# Nanobody variants against a bacterial thioesterase domain

The target is a bacterial thioesterase domain-containing protein: MDLRVYYEYTDFGGVVYHSNYLNFCERARSELFFQKGLSPHNNDEFFVVRSATIDWIKPAVFGDLLEVKTKLIEKKSASIVMYQEILRNDEVIFKATFKLAFLKNFKPAKIPLEIFEILE

The starting binder is a nanobody, numbered sequentially along its chain: EVKLVESGGGLVQPGGSLRLSCAASGFTVDDYYMGWYRQTPGKQRDLVADIDSYGDADYGDSVKGRFTISRDNTKNTVYLQMNSLKPEDTAVYYCARADFTGRGFSNYWGQGTQVTVSS

Folding the sequences together gives this model.
Amino acid sequence: MDLRVYYEYTDFGGVVYHSNYLNFCERARSELFFQKGLSPHNNDEFFVVRSATIDWIKPAVFGDLLEVKTKLIEKKSASIVMYQEILRNDEVIFKATFKLAFLKNFKPAKIPLEIFEILE
Amino acid sequence: EVKLVESGGGLVQPGGSLRLSCAASGFTVDDYYMGWYRQTPGKQRDLVADIDSYGDADYGDSVKGRFTISRDNTKNTVYLQMNSLKPEDTAVYYCARADFTGRGFSNYWGQGTQVTVSS
Repeated sequence: MDLRVYYEYTDFGGVVYHSNYLNFCERARSELFFQKGLSPHNNDEFFVVRSATIDWIKPAVFGDLLEVKTKLIEKKSASIVMYQEILRNDEVIFKATFKLAFLKNFKPAKIPLEIFEILE
Repeated sequence: EVKLVESGGGLVQPGGSLRLSCAASGFTVDDYYMGWYRQTPGKQRDLVADIDSYGDADYGDSVKGRFTISRDNTKNTVYLQMNSLKPEDTAVYYCARADFTGRGFSNYWGQGTQVTVSS
């Protein structure tokens, strides 16, 4: 997934505020579903971030063109681990690992097999 | 009333084993993520292990291969089997139930049990 850095993502001086990298990652995860005409959640089933490990390597700035790469690295009955990198000119500037829990009616639920086909 | 009661802590020599128990009441353990955390003075509580509703477990890197989380739904109890114990495993161990609050997870904590690994 590609995105342009606009001022709405930046702090004073046009530098991306650290939390917006998580928003970029979430958009990339959601696009795996949207690109297939699907949605990452419905009224009672959705993923939530349970934990994350994050490394801010280099700042992104206003006007940068970023690429978000997303990989499913672990799957369990009710959770997944996704690894994501953000690149600028083929250089990794941010990386994170997210543990996502799948919930139905706010409790852990089994991930349907078709969802793994979307994420792989 | 939700209640978590840890037991099984104590003093053990390096290389030894302990089994911690977390007896739960007021809810069913297989409806939630249940976990074990540990804390040394002045530090944050670190995840040791958790287990989901379907029995899938996750472990902290420093304990993987040595510790095993399990549960017994008939006793409504979660266990932590700790093998090949090291002095760095010395901590207060807490049982936790993870709740989704609509904005993220928060933990309901037990009172903790002390584990001390020394010669």

Every structure and binding effect described here is a computed prediction, and none is a measurement.

## CDR3 and the target's strands

Suppose the binder carries F105->I in CDR3. Does it bind more poorly than the starting design?

Prediction: No, about as well as before. F105 lies against V48, R50 and A101 on the target's strands, and isoleucine keeps only R50. Binder F100 picks up target A101 while leaving F46, which may partly compensate. The starting design remains the template, the best design so far, on which the next variant is built.

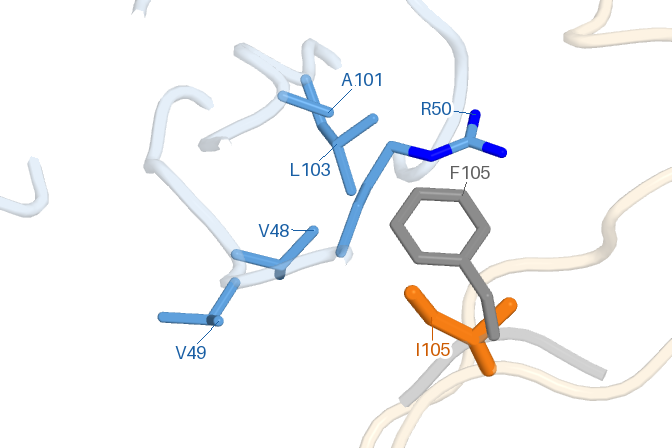
F105->I near target V48, R50 and A101, with the old side chain gray, the new one orange and target residues blue. Each close-up shows one of several predicted models, with close polar atoms joined by dashes; the discussion ignores those that don't recur across predictions.

## CDR2 and the target's basic residues

Consider D50->S in CDR2. Does it raise, lower or preserve binding?

Prediction: It lowers binding. Binder D50 forms salt bridges with target R50 and K99, which a neutral serine cannot replace. The variant has no reliable modelled pose, so lost charge pairing is an inference from the template's contacts.

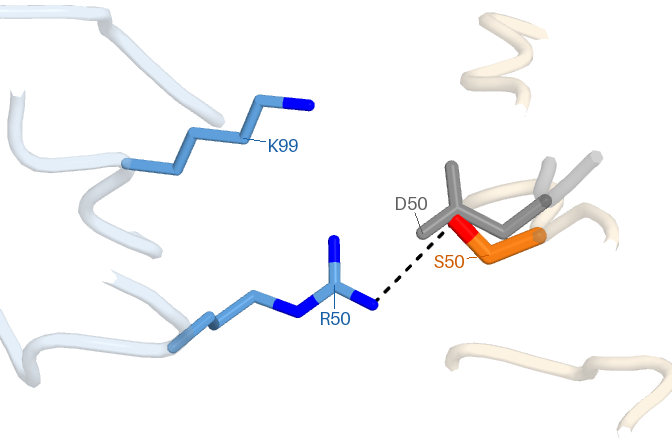
D50->S beside target R50 and K99.

Is the D50->Y variant predicted to be the better binder?

Prediction: No, it is far worse, and again cannot be placed on the target with confidence. Tyrosine gives up the same charge as serine, and its bulky ring may also crowd target R50 and K99, which would account for the larger loss. D50 stays.

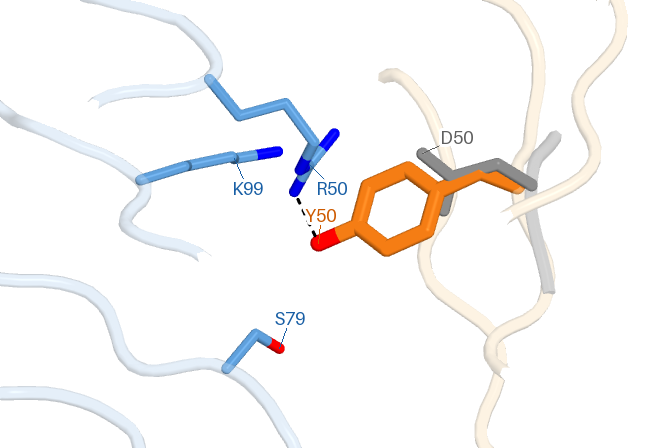
D50->Y with target R50, S79 and K99.

Is there any binding penalty from A57->D in CDR2?

Prediction: None, and no bonus either. Binder position 57 hydrogen-bonds to target K76 through its backbone, which aspartate can do just as alanine does. The neighbouring binder D58 loses its salt bridge to K76, but also its unfavorable approach to target E74, and these changes may offset each other. The template keeps alanine.

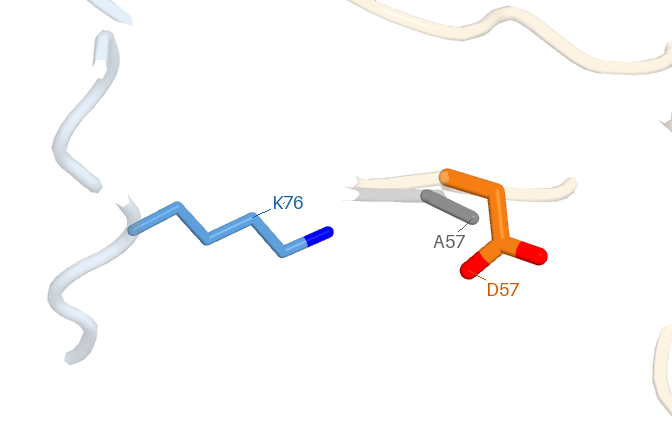
A57->D next to target K76.

Is Y54->E, also in CDR2, an upgrade over the template?

Prediction: No, it is a sideways move. Y54 rests on target loop residues S77, A78, A109 and K110 and hydrogen-bonds to the K110 backbone. Glutamate keeps only the packing with S77 and K110. A negative charge near lysine might make up the difference, although no salt bridge appears. Y54 is retained.

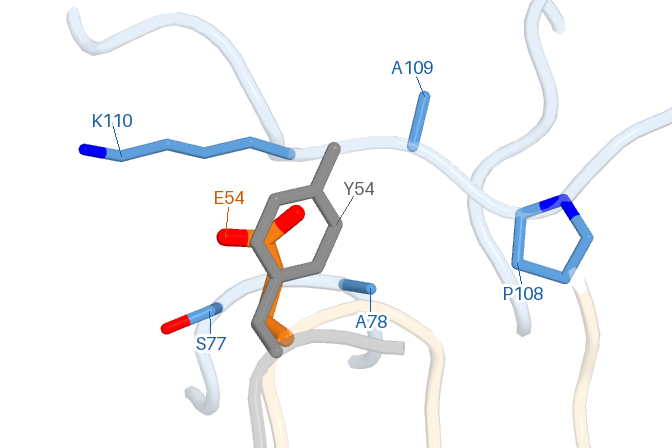
Y54->E among target S77, A78, A109 and K110.

## Polar contacts of CDR2 and CDR3

Does the F105->Y variant gain or lose affinity compared with the template?

Prediction: Neither; affinity is conserved. Tyrosine stays against target R50 and adds a hydrogen bond to its backbone, but gives up V48 and A101. Trading nonpolar contact for a polar bond seems to come out even, and the mutation is not carried forward.

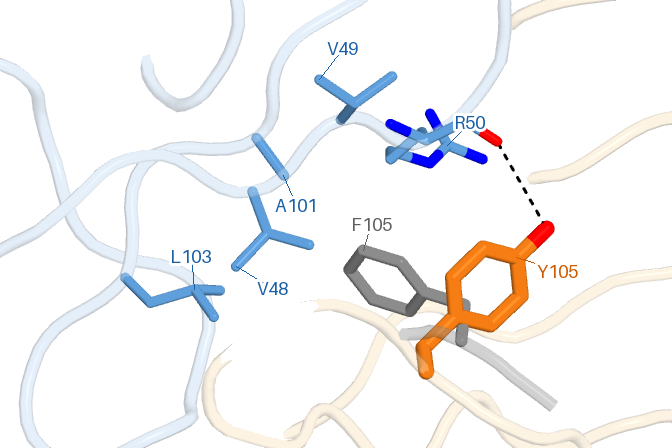
F105->Y near target V48, R50 and A101.

Suppose CDR2 carries D58->S. Would the nanobody become a poorer binder?

Prediction: Yes, a poorer one. Binder D58 makes salt bridges with target K76 and K99 while sitting near the like-charged E74. Serine would remove attraction and repulsion together, so the result suggests that the attraction counts for more, though there is no dependable pose to confirm it. D58 stays.

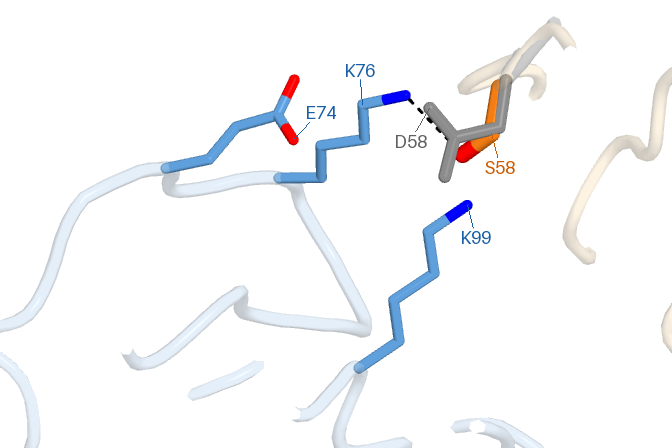
D58->S with target E74, K76 and K99.

Consider G102->R in CDR3. Does binding rise, fall or hold steady?

Prediction: It rises. Glycine makes no lasting contact, whereas the long arginine reaches target F106 and hydrogen-bonds to the backbone of target N43. Elsewhere, binder F100 exchanges target F46 for A101, and binder Y33 loses its hydrogen bond to the backbone of target A78. The added reach plausibly outweighs that loss, and this variant becomes the template.

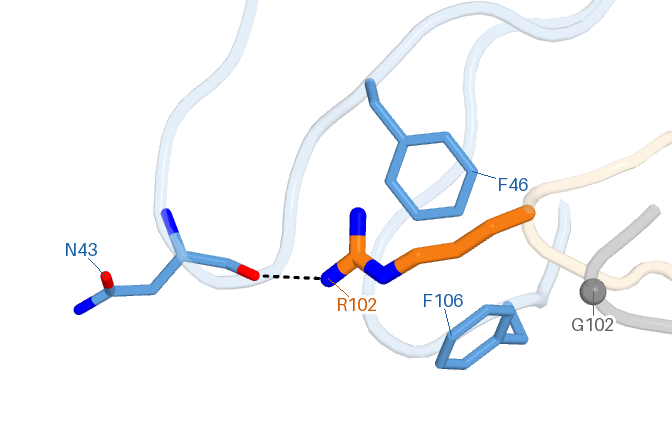
G102->R near target N43, F46 and F106.

## CDR1 and CDR2 along the target's loops

Is the Y33->F variant, changed in CDR1, a better binder than this new template?

Prediction: Yes, it is better. Phenylalanine keeps the ring's contacts with target R50, A101 and P108 and adds A78. Binder D52 also settles against A78 and binder D50 pairs with target K99, while binder D31 loses its salt bridge to target K107. The tyrosine hydroxyl no longer bonds to A78 in the template, so removing it may allow closer packing at little cost. F33 joins R102 in the template.

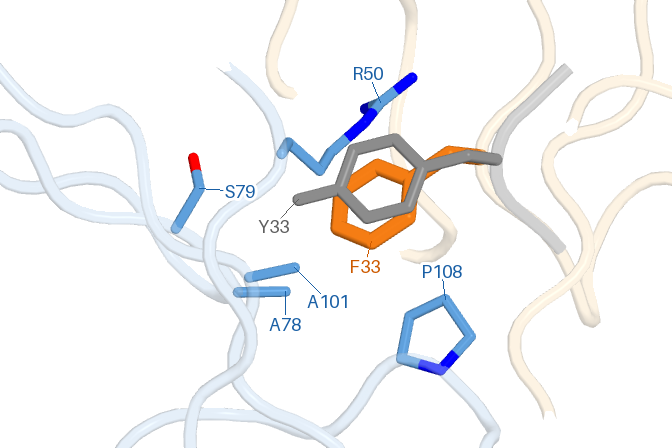
Y33->F among target R50, A78, A101 and P108.

Does D52->G in CDR2 carry a binding penalty?

Prediction: Yes, it does. Binder D52 leans on target A78, and glycine has no side chain to maintain that contact. Glycine may also loosen the loop, making its bound shape more costly to adopt. The template keeps D52.

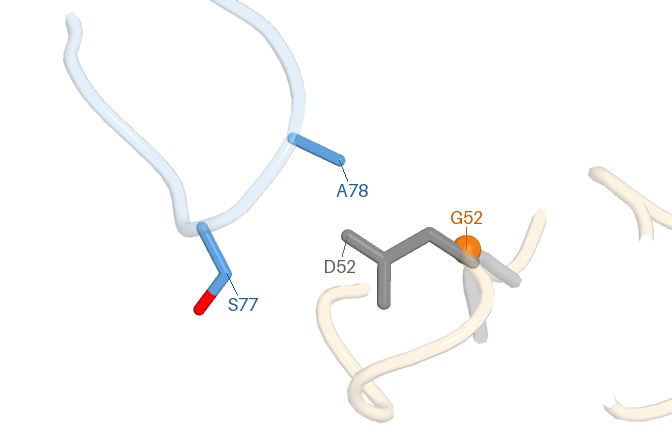
D52->G beside target S77 and A78.

Is A57->E an upgrade for binding?

Prediction: No, it is level with the template and is set aside. The backbone hydrogen bond to target K76 survives, as it does with aspartate, which suggests that the side chain matters little here. Binder D50 lets go of target K99 and binder D52 of target A78, without evident cost.

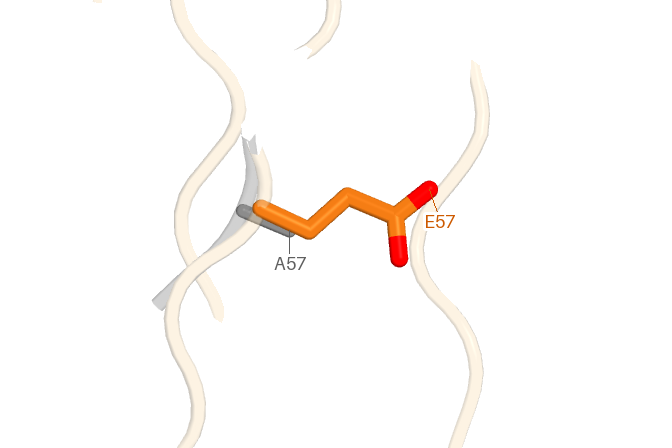
A57->E, with no target residue close enough to be drawn.

Does Y32->E in CDR1 gain or lose affinity for the target?

Prediction: It loses affinity. Both side chains lie against target K107, and glutamate even adds a salt bridge to it, so the contacts do not explain the loss. Perhaps the ring supports the binder's own loops, or the new ion pair fails to repay the cost of shedding water. Y32 stays.

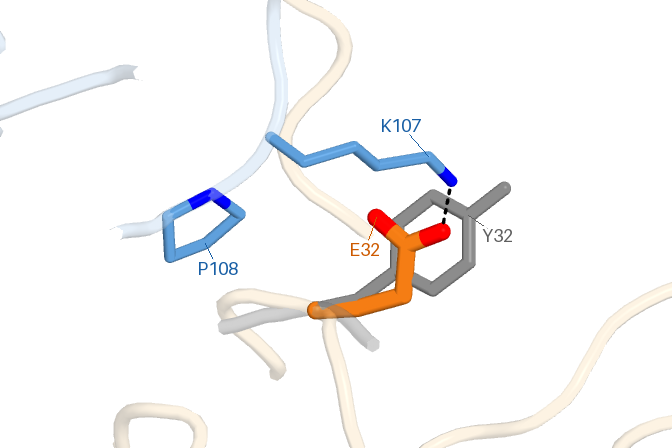
Y32->E next to target K107 and P108.

## The surface around target A101 and P108

Suppose CDR3 carries F100->T. Would binding be poorer?

Prediction: Yes, far poorer. Binder F100 spreads over target V48, R50, A101, L103 and F106, a largely nonpolar patch. Threonine retains the packing only at L103. It adds a hydrogen bond to the F106 backbone, and binder D31 regains its salt bridge with target K107, but these polar contacts apparently cannot replace the surface covered by the ring. F100 is kept.

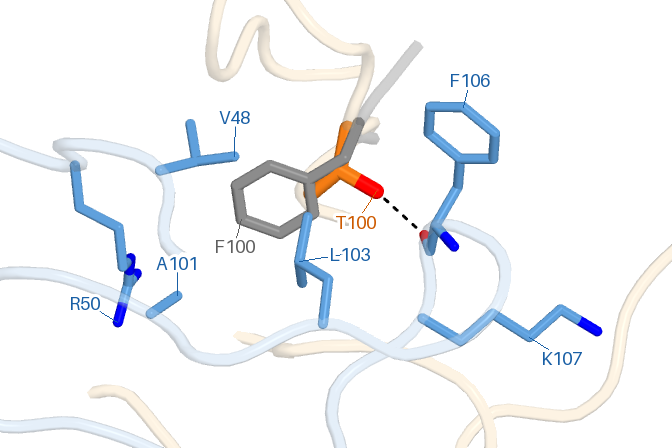
F100->T with target V48, R50, A101, L103 and F106.

Consider F33->L in CDR1. Does it strengthen, weaken or preserve binding?

Prediction: It weakens binding greatly. Leucine still meets target R50 but loses A78, A101 and P108, and the contacts of binder D50 with target K99 and binder D52 with target A78 also disappear. Since leucine is hydrophobic too, the site seems to need the breadth and flatness of a ring.

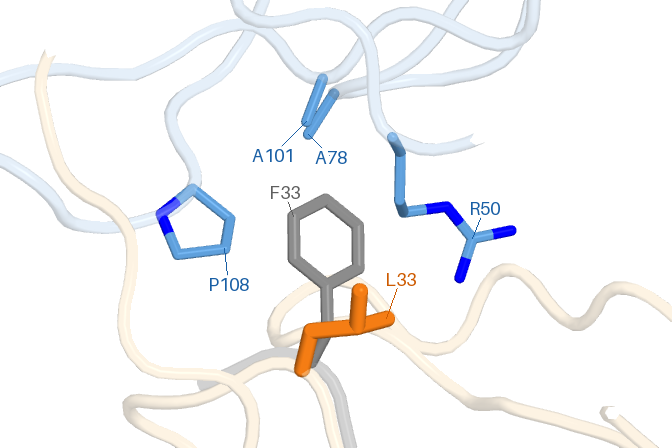
F33->L among target R50, A78, A101 and P108.

Is the F33->N variant expected to bind better than the template?

Prediction: No, far worse. Small, polar asparagine is an unlikely match for target A78, A101 and P108, where phenylalanine lies. No trustworthy pose emerges, so its contacts are unknown, but the outcome agrees with leucine's in pointing to the ring. F33 remains.

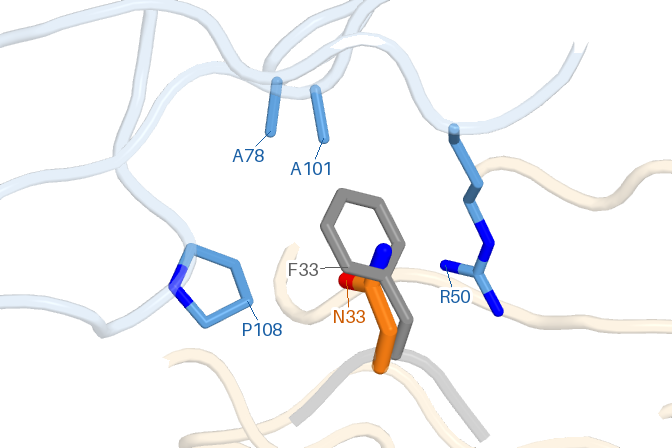
F33->N with target R50, A78, A101 and P108.

Any binding penalty from S53->P in CDR2?

Prediction: None; it is a bonus. Serine only grazes target P108, while proline sits against it, bringing two nonpolar rings together. Proline also restricts the backbone and may hold CDR2 near its bound shape. P53 enters the template alongside F33 and R102.

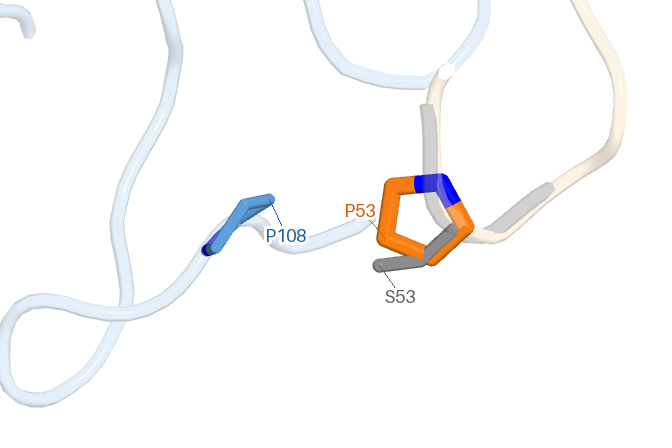
S53->P beside target P108.

## Other positions across the CDRs

Is A98->D in CDR3 an upgrade over the template?

Prediction: No, it is a downgrade. Alanine hardly reaches target R50, and aspartate forms a salt bridge with it, so the contacts alone do not account for the result. R50 already pairs with binder D50 and is flanked by binder rings, and another acid there may cost more to strip of water than it returns. A98 stays.

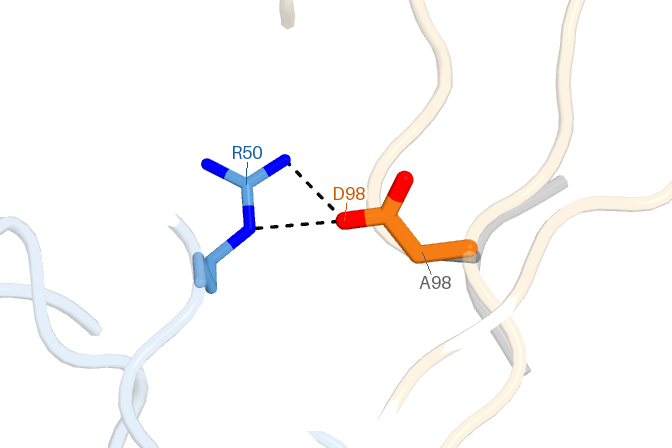
A98->D next to target R50.

Does the D52->R variant gain or lose affinity?

Prediction: It loses a great deal, and no convincing pose is found. Binder D52 fits against target A78, in the loop that also carries K76. Arginine is much longer and opposite in charge, so crowding and repulsion are both plausible. Taken with the glycine result, this suggests that a compact side chain suits the position, and D52 is retained.

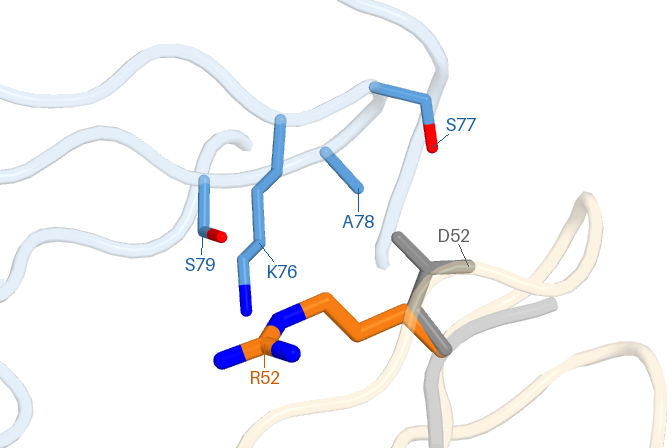
D52->R near target K76, S77, A78 and S79.

Suppose CDR1 carries T28->A. Does that make a poorer binder?

Prediction: No, it is about as good as before. Neither threonine nor alanine keeps up any contact with the target, so there is probably little to gain or lose from this exchange. The template is unchanged.

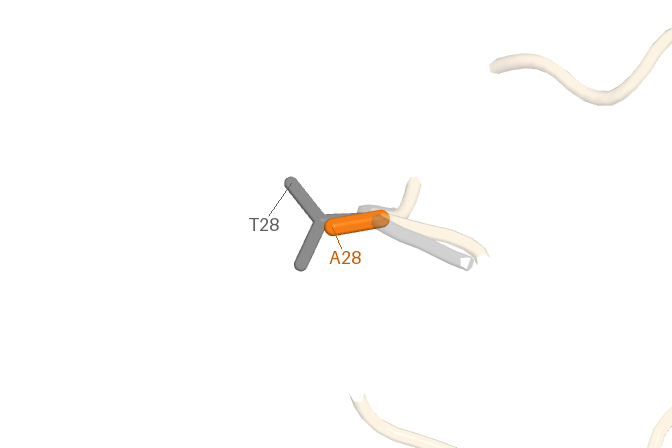
T28->A, with no target residue near enough to be shown.

## The whole interface

The best design overall carries Y33->F + S53->P + G102->R. It is predicted to bind far better than the starting design, and its interface is modelled with moderate confidence.

Its sequence is: EVKLVESGGGLVQPGGSLRLSCAASGFTVDDYFMGWYRQTPGKQRDLVADIDPYGDADYGDSVKGRFTISRDNTKNTVYLQMNSLKPEDTAVYYCARADFTRRGFSNYWGQGTQVTVSS

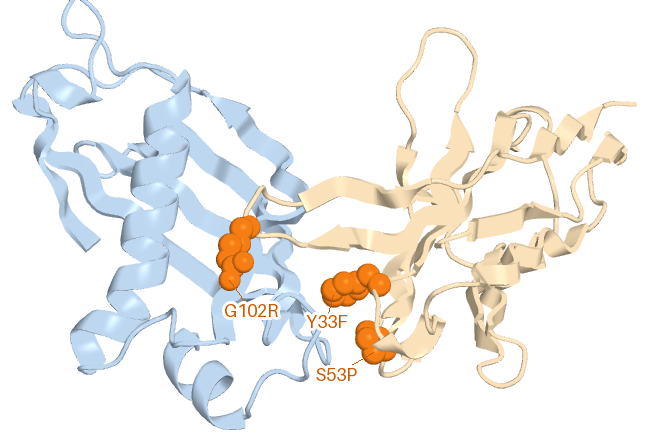
The final complex, with the target pale blue, the binder pale orange and the side chains from Y33->F + S53->P + G102->R as orange spheres.

What does this target want from a binder? The predictions favor aromatic rings at binder positions 33 and 100, which together cover target V48, R50, A78, A101, L103 and P108. Around these rings they favor acids at binder positions 50 and 58, paired with target R50, K76 and K99. A compact aspartate at 52 against target A78, proline at 53 against target P108 and arginine at 102 reaching target F106 complete the preferred fit. Binder positions 28, 54, 57 and 105 accept the replacements tried without a clear change in predicted binding.

The predictions argue against giving up the ring at binder position 33 or 100, removing the acid at 50 or 58, and putting glycine or arginine at 52. They also disfavor extra acids at 32 and 98, even though each forms a salt bridge. On this basic surface, they favor keeping the charge pairs of binder D50 and D58 and adding close, well-shaped packing around them.